# A helical minibinder for an Azospirillum DUF1937 protein

The starting design is a 63-residue minibinder that lays two helices against a mostly helical face of a DUF1937 family protein from Azospirillum. Everything described here, structures and outcomes alike, comes from computational prediction and may differ from real binding.

Target sequence: MSFWYLATPYSLYAGGIDAAFRAACEQAAILLRSGIAVLSPIAHSHPISIHGGIDPLSHAIWLKADAPFMAAANGLIVCKLPGWTESYGVAEEIKAFEAMGKRVHYMQPGVVPAALLPDPEVLTATTCPLEMLG

Starting binder: PTLTSELVDDLREAAEEDNLAEVTIWAVFAADAIADDPNADPDDIRDFLTIIRDFAERRRRRQ

Predicted complex (target, then binder):
């Protein structure tokens, strides 16, 4: 089983951290609907911080929580939401995945990276729609 | 404890568990914390370098 790690901006996002959370969820949903298994650390951490009473901006706590998921992920998908180039968290995630030698894919908001979609030739050449059940 | 000292402790733990992926992750985080803090404790810098050196030596010996 495999999944991708989804990087989006958080602490400096326009509209605040709740807007960042909603944007992360929306982008994760787009990828999931396309059949791409993803984990958004923000979709995971934000509700825990709010409902569990943990500072959502605590670097030490969230880096420790995130590291096992980063280590397990196939690679990184960076969604270019506004502010992504200024995000410390996104920059650190890019550095870490590159250092591990794992792939980093970039996406415009709402646009699934073509490299992650099923090979169109395989879909057209070998599979009828019914085999999508498997 | 400072952020740097906590990251170095996490790096030490990953190295003791022989977890290359986590060592890589924590090394990036710790190195950036050191680079971003002009008052970084020299003991943390020494520990960081020692952990990485010892980890690399253990891997060489297991070839």

Helix 2 of the binder supplies most of the contact. Its Ala21, Thr24, Ile25, Trp26, Val28 and Phe29 cover a largely nonpolar patch of the target that includes Leu63, Ala67, Met70, Ala71, Ala96, Ala99 and Met100. The binder's Asp32 forms a salt bridge with target Lys95 while lying close to the like-charged Glu92. On helix 1, Leu3 rests on target His59 and Ala60, and Asp10 and Glu13 both pair with target Lys64.

Each variant is made from the baseline, the best design up to that point, and compared with it. All substitutions are in the binder. Residues mentioned with numbers up to 36 are the binder's, and those from 59 upward are the target's.

## Helix 2 and the nonpolar patch

The first variant combines Trp26 to Gln with Val28 to Tyr. Trp26 lies across target Leu63, Lys64 and Ala67, and Val28 sits against Lys95 and Ala96. The predicted interface after these substitutions is far less stable. No reliable placement of the binder emerges, so there are no new contacts to read. Losing a broad ring at position 26 or crowding position 28 could each be responsible.

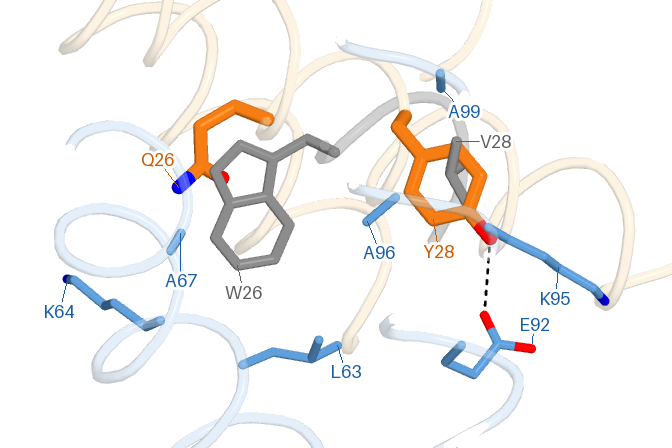
Trp26 to Gln and Val28 to Tyr near target Leu63, Lys64, Ala67, Lys95 and Ala96, with old side chains in gray, new ones in orange and target residues in blue. In every panel, a dashed line is a polar contact in that particular model; a bond that most other predictions lack is treated as absent in the text.

Asp10 to Glu is paired with Thr24 to Ile. Asp10 forms a salt bridge with target Lys64, and Thr24 touches Ala99 and Met100. The computed result is tighter binding, and this variant becomes the baseline. Glu10 keeps the salt bridge and also packs along the lysine, while Ile24 offers the same partners a wholly nonpolar surface. Leu7 picks up target Leu63, and Val28 leaves Ala96. The longer reach of Glu and the better match of Ile may both contribute.

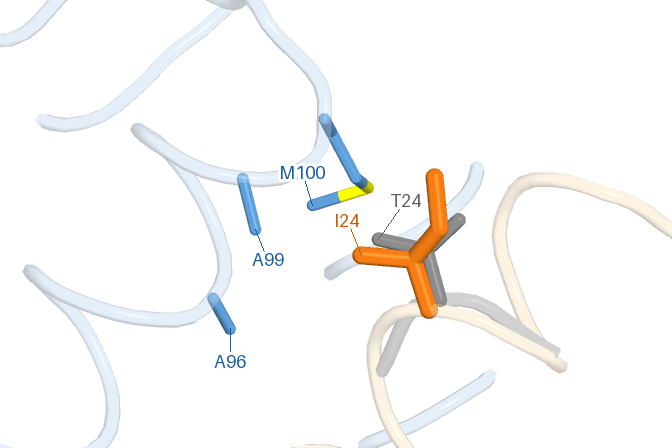
Thr24 to Ile, with target Ala96, Ala99 and Met100.

Ile24 to Phe comes with Ile25 to Val. Ile24 rests on target Ala99 and Met100, and Ile25 spans Ala67, Met70, Ala71 and Met100. Computationally, this binder compares very unfavorably with the baseline. Phe24 retains its partners and Val28 regains Ala96, but the shorter Val25 no longer reaches Ala71. Thinner packing at position 25 and an awkwardly large ring at 24 are both possible costs.

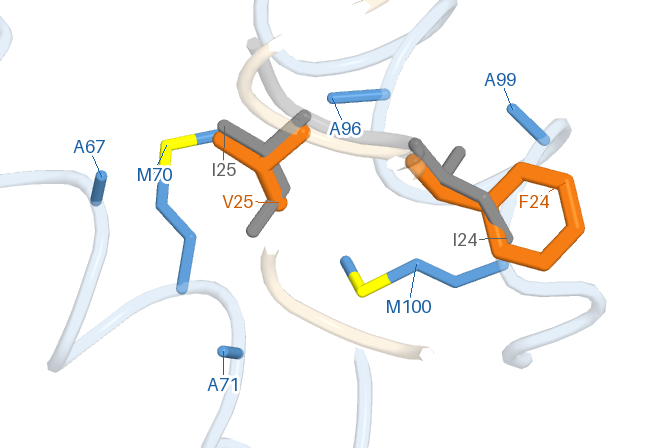
Ile24 to Phe and Ile25 to Val, with target Ala67, Met70, Ala71, Ala99 and Met100.

Ile25 to Val is next combined with Asp36 to Asn. Ile25 fills the middle of the patch, and Asp36 hydrogen-bonds to target Tyr88 in this baseline. Predicted binding comes out weaker. Val25 again misses Ala71, and Asn36 only grazes Tyr88, perhaps because an amide accepts a hydrogen bond less strongly than a carboxylate. The milder drop than in the previous variant hints that Phe24 carries a penalty of its own.

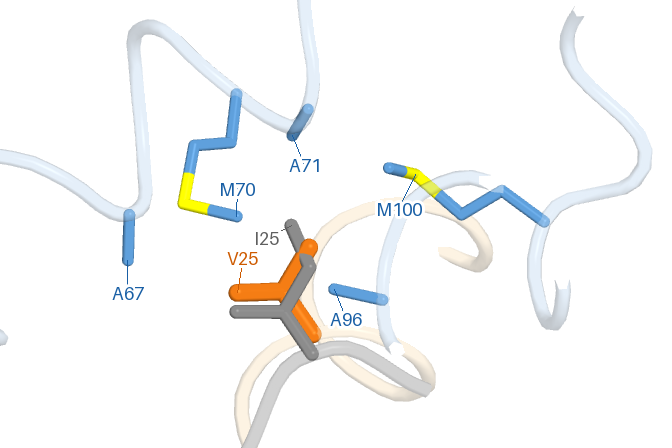
Ile25 to Val, with target Ala67, Met70, Ala71 and Met100.

Another variant changes Ile24 to Val and Ile25 to Gln, at the neighboring isoleucines that share target Met100. It is expected to lose a great deal of affinity. The modelled complex is too uncertain to assign contacts. A polar amide among alanines and methionines would have few hydrogen-bond partners, which makes Gln25 a likely culprit, though the smaller Val24 may add to the loss.

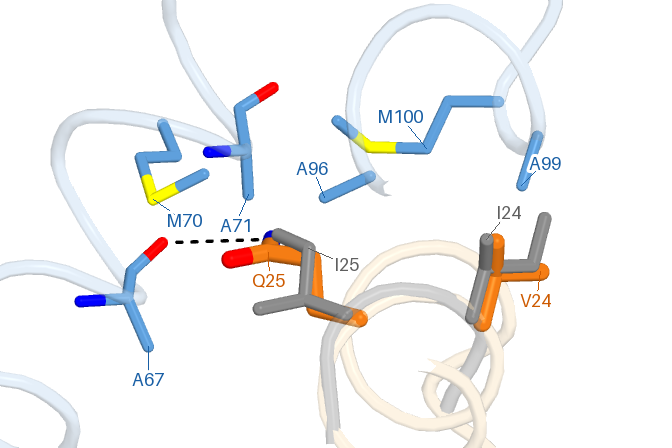
Ile24 to Val and Ile25 to Gln, with target Ala67, Met70, Ala71, Ala99 and Met100.

Further along helix 2, Asp32 to Arg accompanies Asp36 to Met. Asp32 sits by target Glu92 and pairs with Lys95, and Asp36 bonds to Tyr88. With these substitutions, the target is predicted to be engaged far worse than by the baseline, and no dependable binding arrangement appears. Arg might suit Glu92, but it would repel Lys95, and Met is a poor hydrogen-bond partner for a tyrosine.

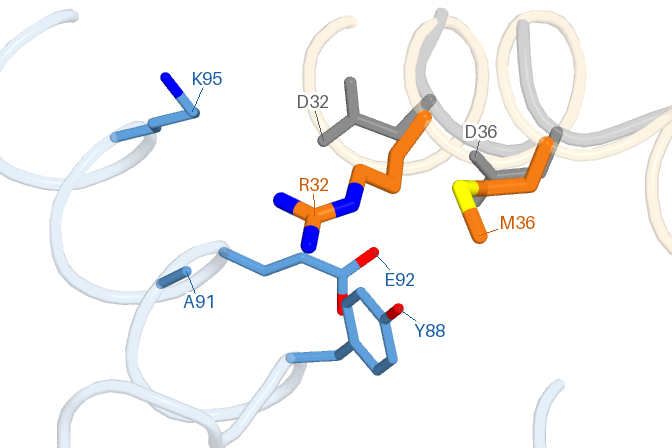
Asp32 to Arg and Asp36 to Met, with target Tyr88, Glu92 and Lys95.

## Around target Lys64 and Ala71

Glu10 to Phe is tried with Trp26 to Tyr. Glu10 packs and pairs with target Lys64, and Trp26 covers Leu63, Lys64 and Ala67. The modelled interface is plausibly more stable, and both substitutions pass into the baseline. Phe10 lies on Ala60 and Lys64, and the smaller Tyr26 keeps Leu63 and Ala67. Glu13 resumes its salt bridge with Lys64, Val28 returns to Ala96, and Leu7 leaves Leu63. The arrangement seems to serve both parts of the lysine, with a ring against its hydrocarbon stem and an acid at its charged tip.

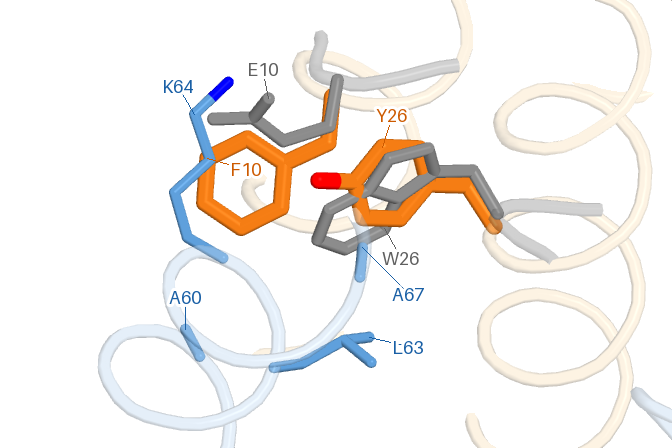
Glu10 to Phe and Trp26 to Tyr, with target Ala60, Leu63, Lys64 and Ala67.

Glu22 to Ile goes with Ile24 to Tyr. Glu22 only brushes target Ala67, Pro68 and Ala71, while Ile24 packs against Ala99 and Met100. The calculation gives much weaker binding. Ile22 now packs on Ala67 and Ala71, and Tyr24 holds the old partners, but Tyr26 slides from Leu63 to Lys64 and Asp36 loses its packing with Tyr88. Together with the Phe24 variant, this suggests that a ring at position 24 disturbs the seating of the helix.

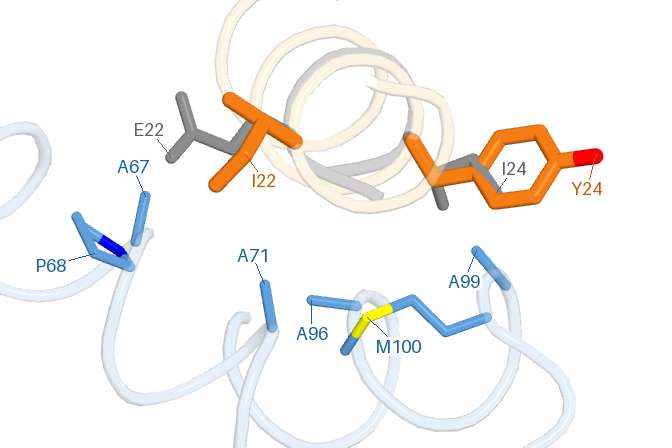
Glu22 to Ile and Ile24 to Tyr, with target Ala67, Pro68, Ala71, Ala99 and Met100.

Glu22 to Asp is combined with Phe29 to Val. Glu22 is marginal to the interface, whereas Phe29 reaches target His59, Leu63, Met70 and Glu92. In the computation, this binder fares far worse than the baseline. Asp22 remains marginal, Val29 touches only Leu63, and Asp36 stops packing on Tyr88. The space vacated by the phenyl ring is the likelier cause.

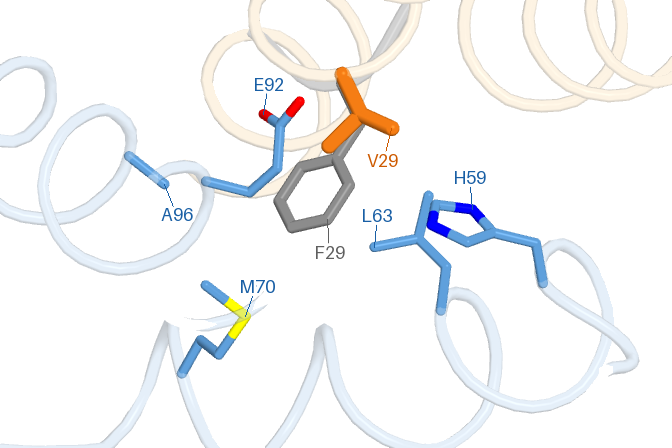
Phe29 to Val, with target His59, Leu63, Met70 and Glu92.

Glu6 to Lys is paired with Ala21 to Arg. Glu6 lies against target Ala60, and Ala21 against Ala71. Modelled binding comes out weaker than for the baseline. Lys6 keeps Ala60, while Arg21 hydrogen-bonds to the Ala71 backbone and packs on Ala71, Met100 and Lys102. Tyr26 also trades Leu63 for Lys64. Repulsion between Arg21 and target Lys102 may outweigh the added contact, although the charge reversal at position 6 could matter too.

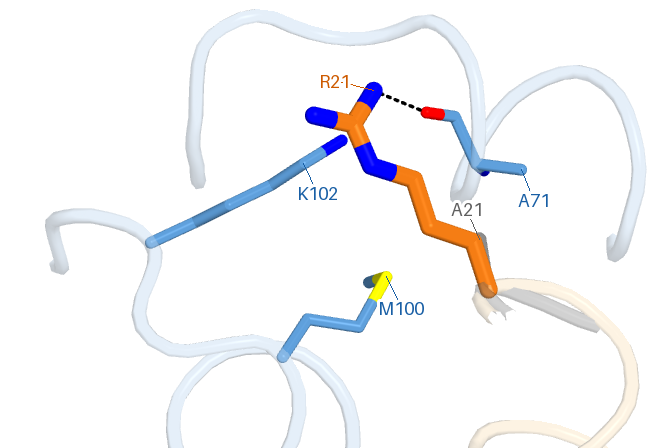
Ala21 to Arg, with target Ala71, Met100 and Lys102.

## The aromatic positions and their neighbors

Ile25 to Val now comes with Tyr26 to Lys. Ile25 contacts target Ala67, Met70, Ala71 and Met100, and Tyr26 covers Leu63 and Ala67. The variant is predicted to lose affinity sharply. Val25 falls short of Ala71, Lys26 keeps only Ala67, and Asp36 no longer packs on Tyr88. New contacts from Leu7 to Leu63 and from Glu22 to Pro68 apparently cannot make up for a thinner center.

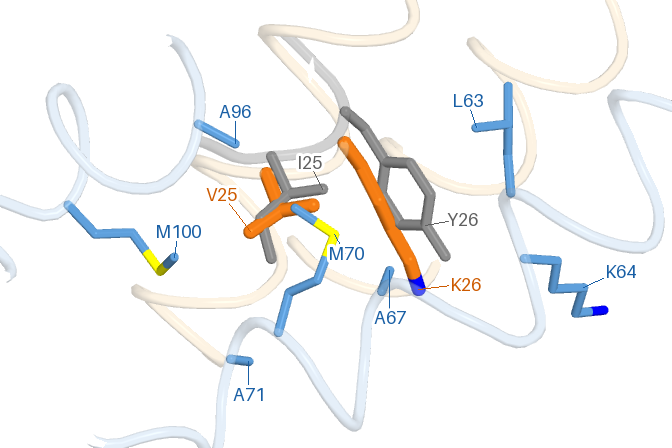
Ile25 to Val and Tyr26 to Lys, with target Leu63, Ala67, Met70, Ala71 and Met100.

Phe10 to Thr is made together with Phe29 to Met. Phe10 rests on target Ala60 and Lys64, and Phe29 extends from His59 and Leu63 to Met70 and Glu92. With these in place, the model has the target engaged much less well. Thr10 touches only Lys64 and Met29 only Leu63. The Glu13 salt bridge and the contact of Tyr26 with Leu63 also disappear. Met, like Val, seems unable to fill the space that Phe29 occupies, though Thr10 may share the blame.

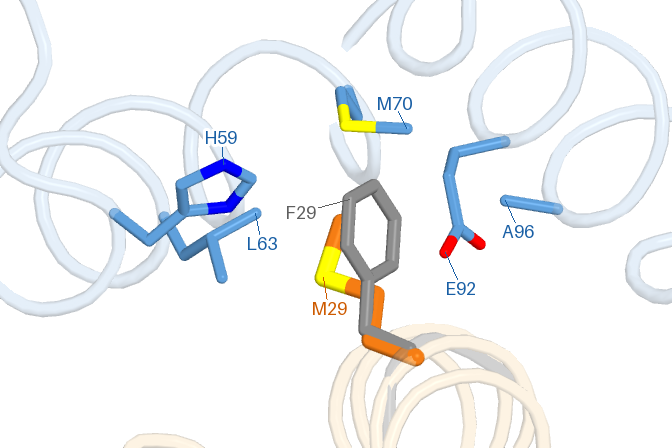
Phe29 to Met, with target His59, Leu63, Met70 and Glu92.

Tyr26 to Lys is next paired with Asp36 to Tyr. Tyr26 packs against target Leu63 and Ala67, and Asp36 both packs and hydrogen-bonds with Tyr88. The predicted interface is plausibly less stable. Lys26 hardly meets either partner, and Tyr36 packs on Tyr88 without the hydrogen bond. Leu7 gains Ala60, but Glu13 loses its salt bridge. A flexible, positive side chain is probably a poor replacement for a ring on this nonpolar surface beside Lys64.

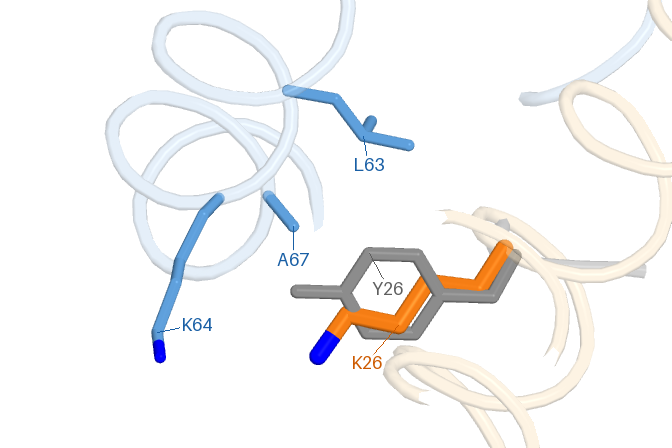
Tyr26 to Lys, with target Leu63, Lys64 and Ala67.

Phe10 to Asp restores the starting residue, alongside Asp32 to Gly. Phe10 covers target Ala60 and Lys64, and Asp32 touches Glu92 and pairs with Lys95. Computed binding is far weaker. Asp10 forms a salt bridge with Lys64 but gives up the packing, Gly32 makes only faint contact with Tyr88 and Glu92, and Phe29 loses Met70. Gly removes the bridge to Lys95 and tends to destabilize helices, so both changes plausibly cost something.

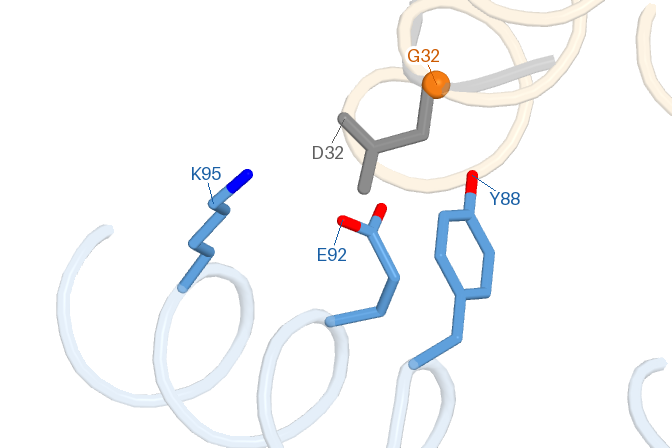
Asp32 to Gly, with target Tyr88, Glu92 and Lys95.

Glu22 to Val accompanies Ile25 to Leu. Glu22 skims target Ala67, Pro68 and Ala71, and Ile25 sits among Ala67, Met70, Ala71 and Met100. Computationally, the variant compares very poorly with the baseline. Val22 stays peripheral, and Leu25 keeps its partners and adds Ala96. However, Tyr26 moves from Leu63 to Lys64, and Asp36 loses its packing on Tyr88. These shifts do not readily explain so large a drop, and either the shape of Leu or the loss of Glu22 could be involved.

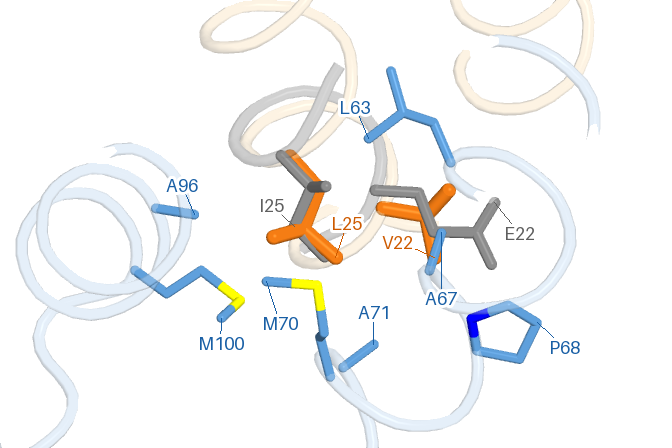
Glu22 to Val and Ile25 to Leu, with target Ala67, Pro68, Met70, Ala71, Ala96 and Met100.

## Helix 1 and the start of helix 2

Leu3 to Ala is combined with Phe10 to Leu. Leu3 touches target His59 and Ala60, and Phe10 touches Ala60 and Lys64. Predicted binding comes out about equal to the baseline, which is retained. Ala3 makes no lasting contact and Phe29 loses Met70, but Leu10 keeps both partners. This suggests that Leu3 contributes little and that position 10 needs nonpolar reach more than an aromatic ring.

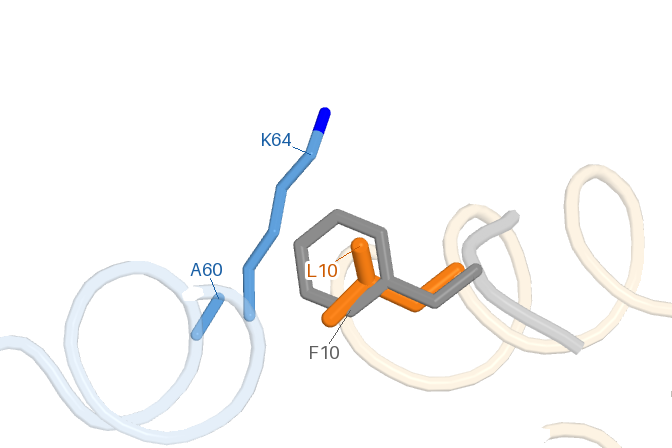
Phe10 to Leu, with target Ala60 and Lys64.

Ser5 to Ala goes with Ala21 to Asn. Ser5 has no consistent contact with the target, and Ala21 packs against Ala71. The variant is expected to gain affinity and becomes the baseline. Ala5 stays out of the interface, while Asn21 hydrogen-bonds to the Ala71 backbone and packs on Ala71 and Met100. Asn thus makes the bond seen with Arg without bringing a positive charge near Lys102. That is the likelier source of the gain, though Ala5 may help by stabilizing helix 1.

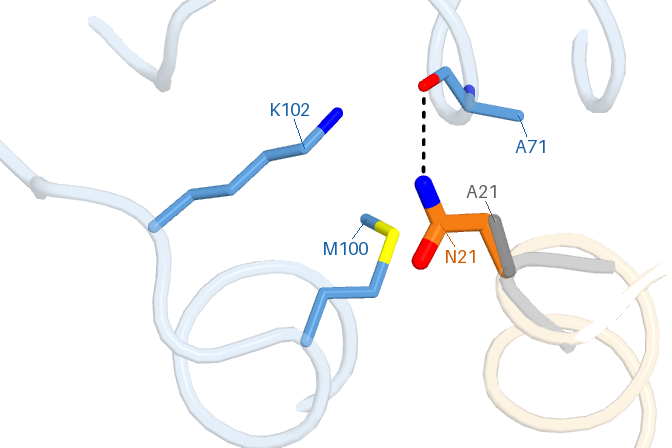
Ala21 to Asn, with target Ala71, Met100 and Lys102.

Phe10 to Ile is paired with Glu13 to Asp. Phe10 lies over target Ala60 and Lys64, and Glu13 forms a salt bridge with that lysine. With these substitutions, the target is predicted to be engaged far worse. Ile10 touches Lys64 but misses Ala60, and Asp13 has no persistent contact, although Leu7 picks up Leu63. Asp appears too short for the bridge, and Ile, which like Thr branches next to the backbone, seems to lack the reach of Leu or Phe.

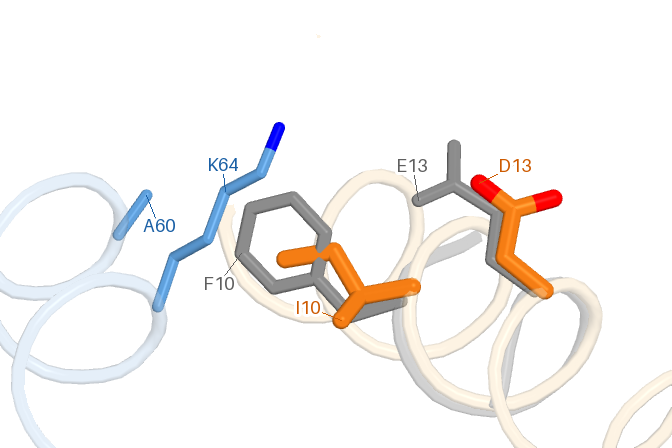
Phe10 to Ile and Glu13 to Asp, with target Ala60 and Lys64.

## The resulting design

The best design overall is the variant that introduces Ala5 and Asn21. Relative to the start, it carries Ser5 to Ala, Asp10 to Phe, Ala21 to Asn, Thr24 to Ile and Trp26 to Tyr. It is predicted to bind far better than the starting design, and its interface is modelled with confidence.

Final binder: PTLTAELVDFLREAAEEDNLNEVIIYAVFAADAIADDPNADPDDIRDFLTIIRDFAERRRRRQ

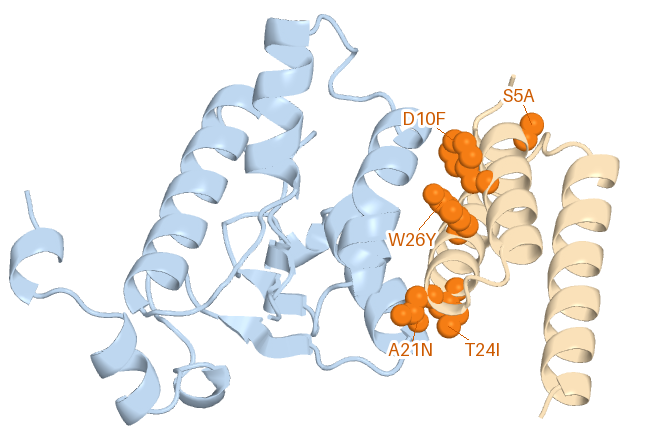
The whole final complex, with the target in pale blue, the binder in pale orange and side chains that differ from the start as orange spheres.

## What the target wants from a binder

Because substitutions come in pairs, the preference at any single position is an inference. The predictions favor a closely fitted nonpolar center on helix 2: Ile25 among target Ala67, Met70, Ala71 and Met100, Phe29 across Leu63, Met70 and Glu92, and an aromatic such as Tyr26 over Leu63 and Ala67. Beside these, they favor compact side chains, with Ile24 on Ala99 and Met100 and Val28 on Lys95 and Ala96. On helix 1, position 10 does best with Phe or Leu spanning target Ala60 and Lys64, while Leu3 appears dispensable.

Around that center, the predictions favor polar groups of the right length and charge: Glu13 for target Lys64, Asp32 for Lys95, Asp36 for Tyr88 and a neutral Asn21 for the Ala71 backbone. Glu22 makes little contact, but every variant replacing it fares poorly, so keeping it is the cautious choice.

The predictions argue against rings at positions 24 and 28, Val, Leu or Gln at 25, Lys or Gln at 26, and smaller or more flexible residues at 29. They also disfavor shortening Glu13 and placing a positive charge near target Lys95 or Lys102.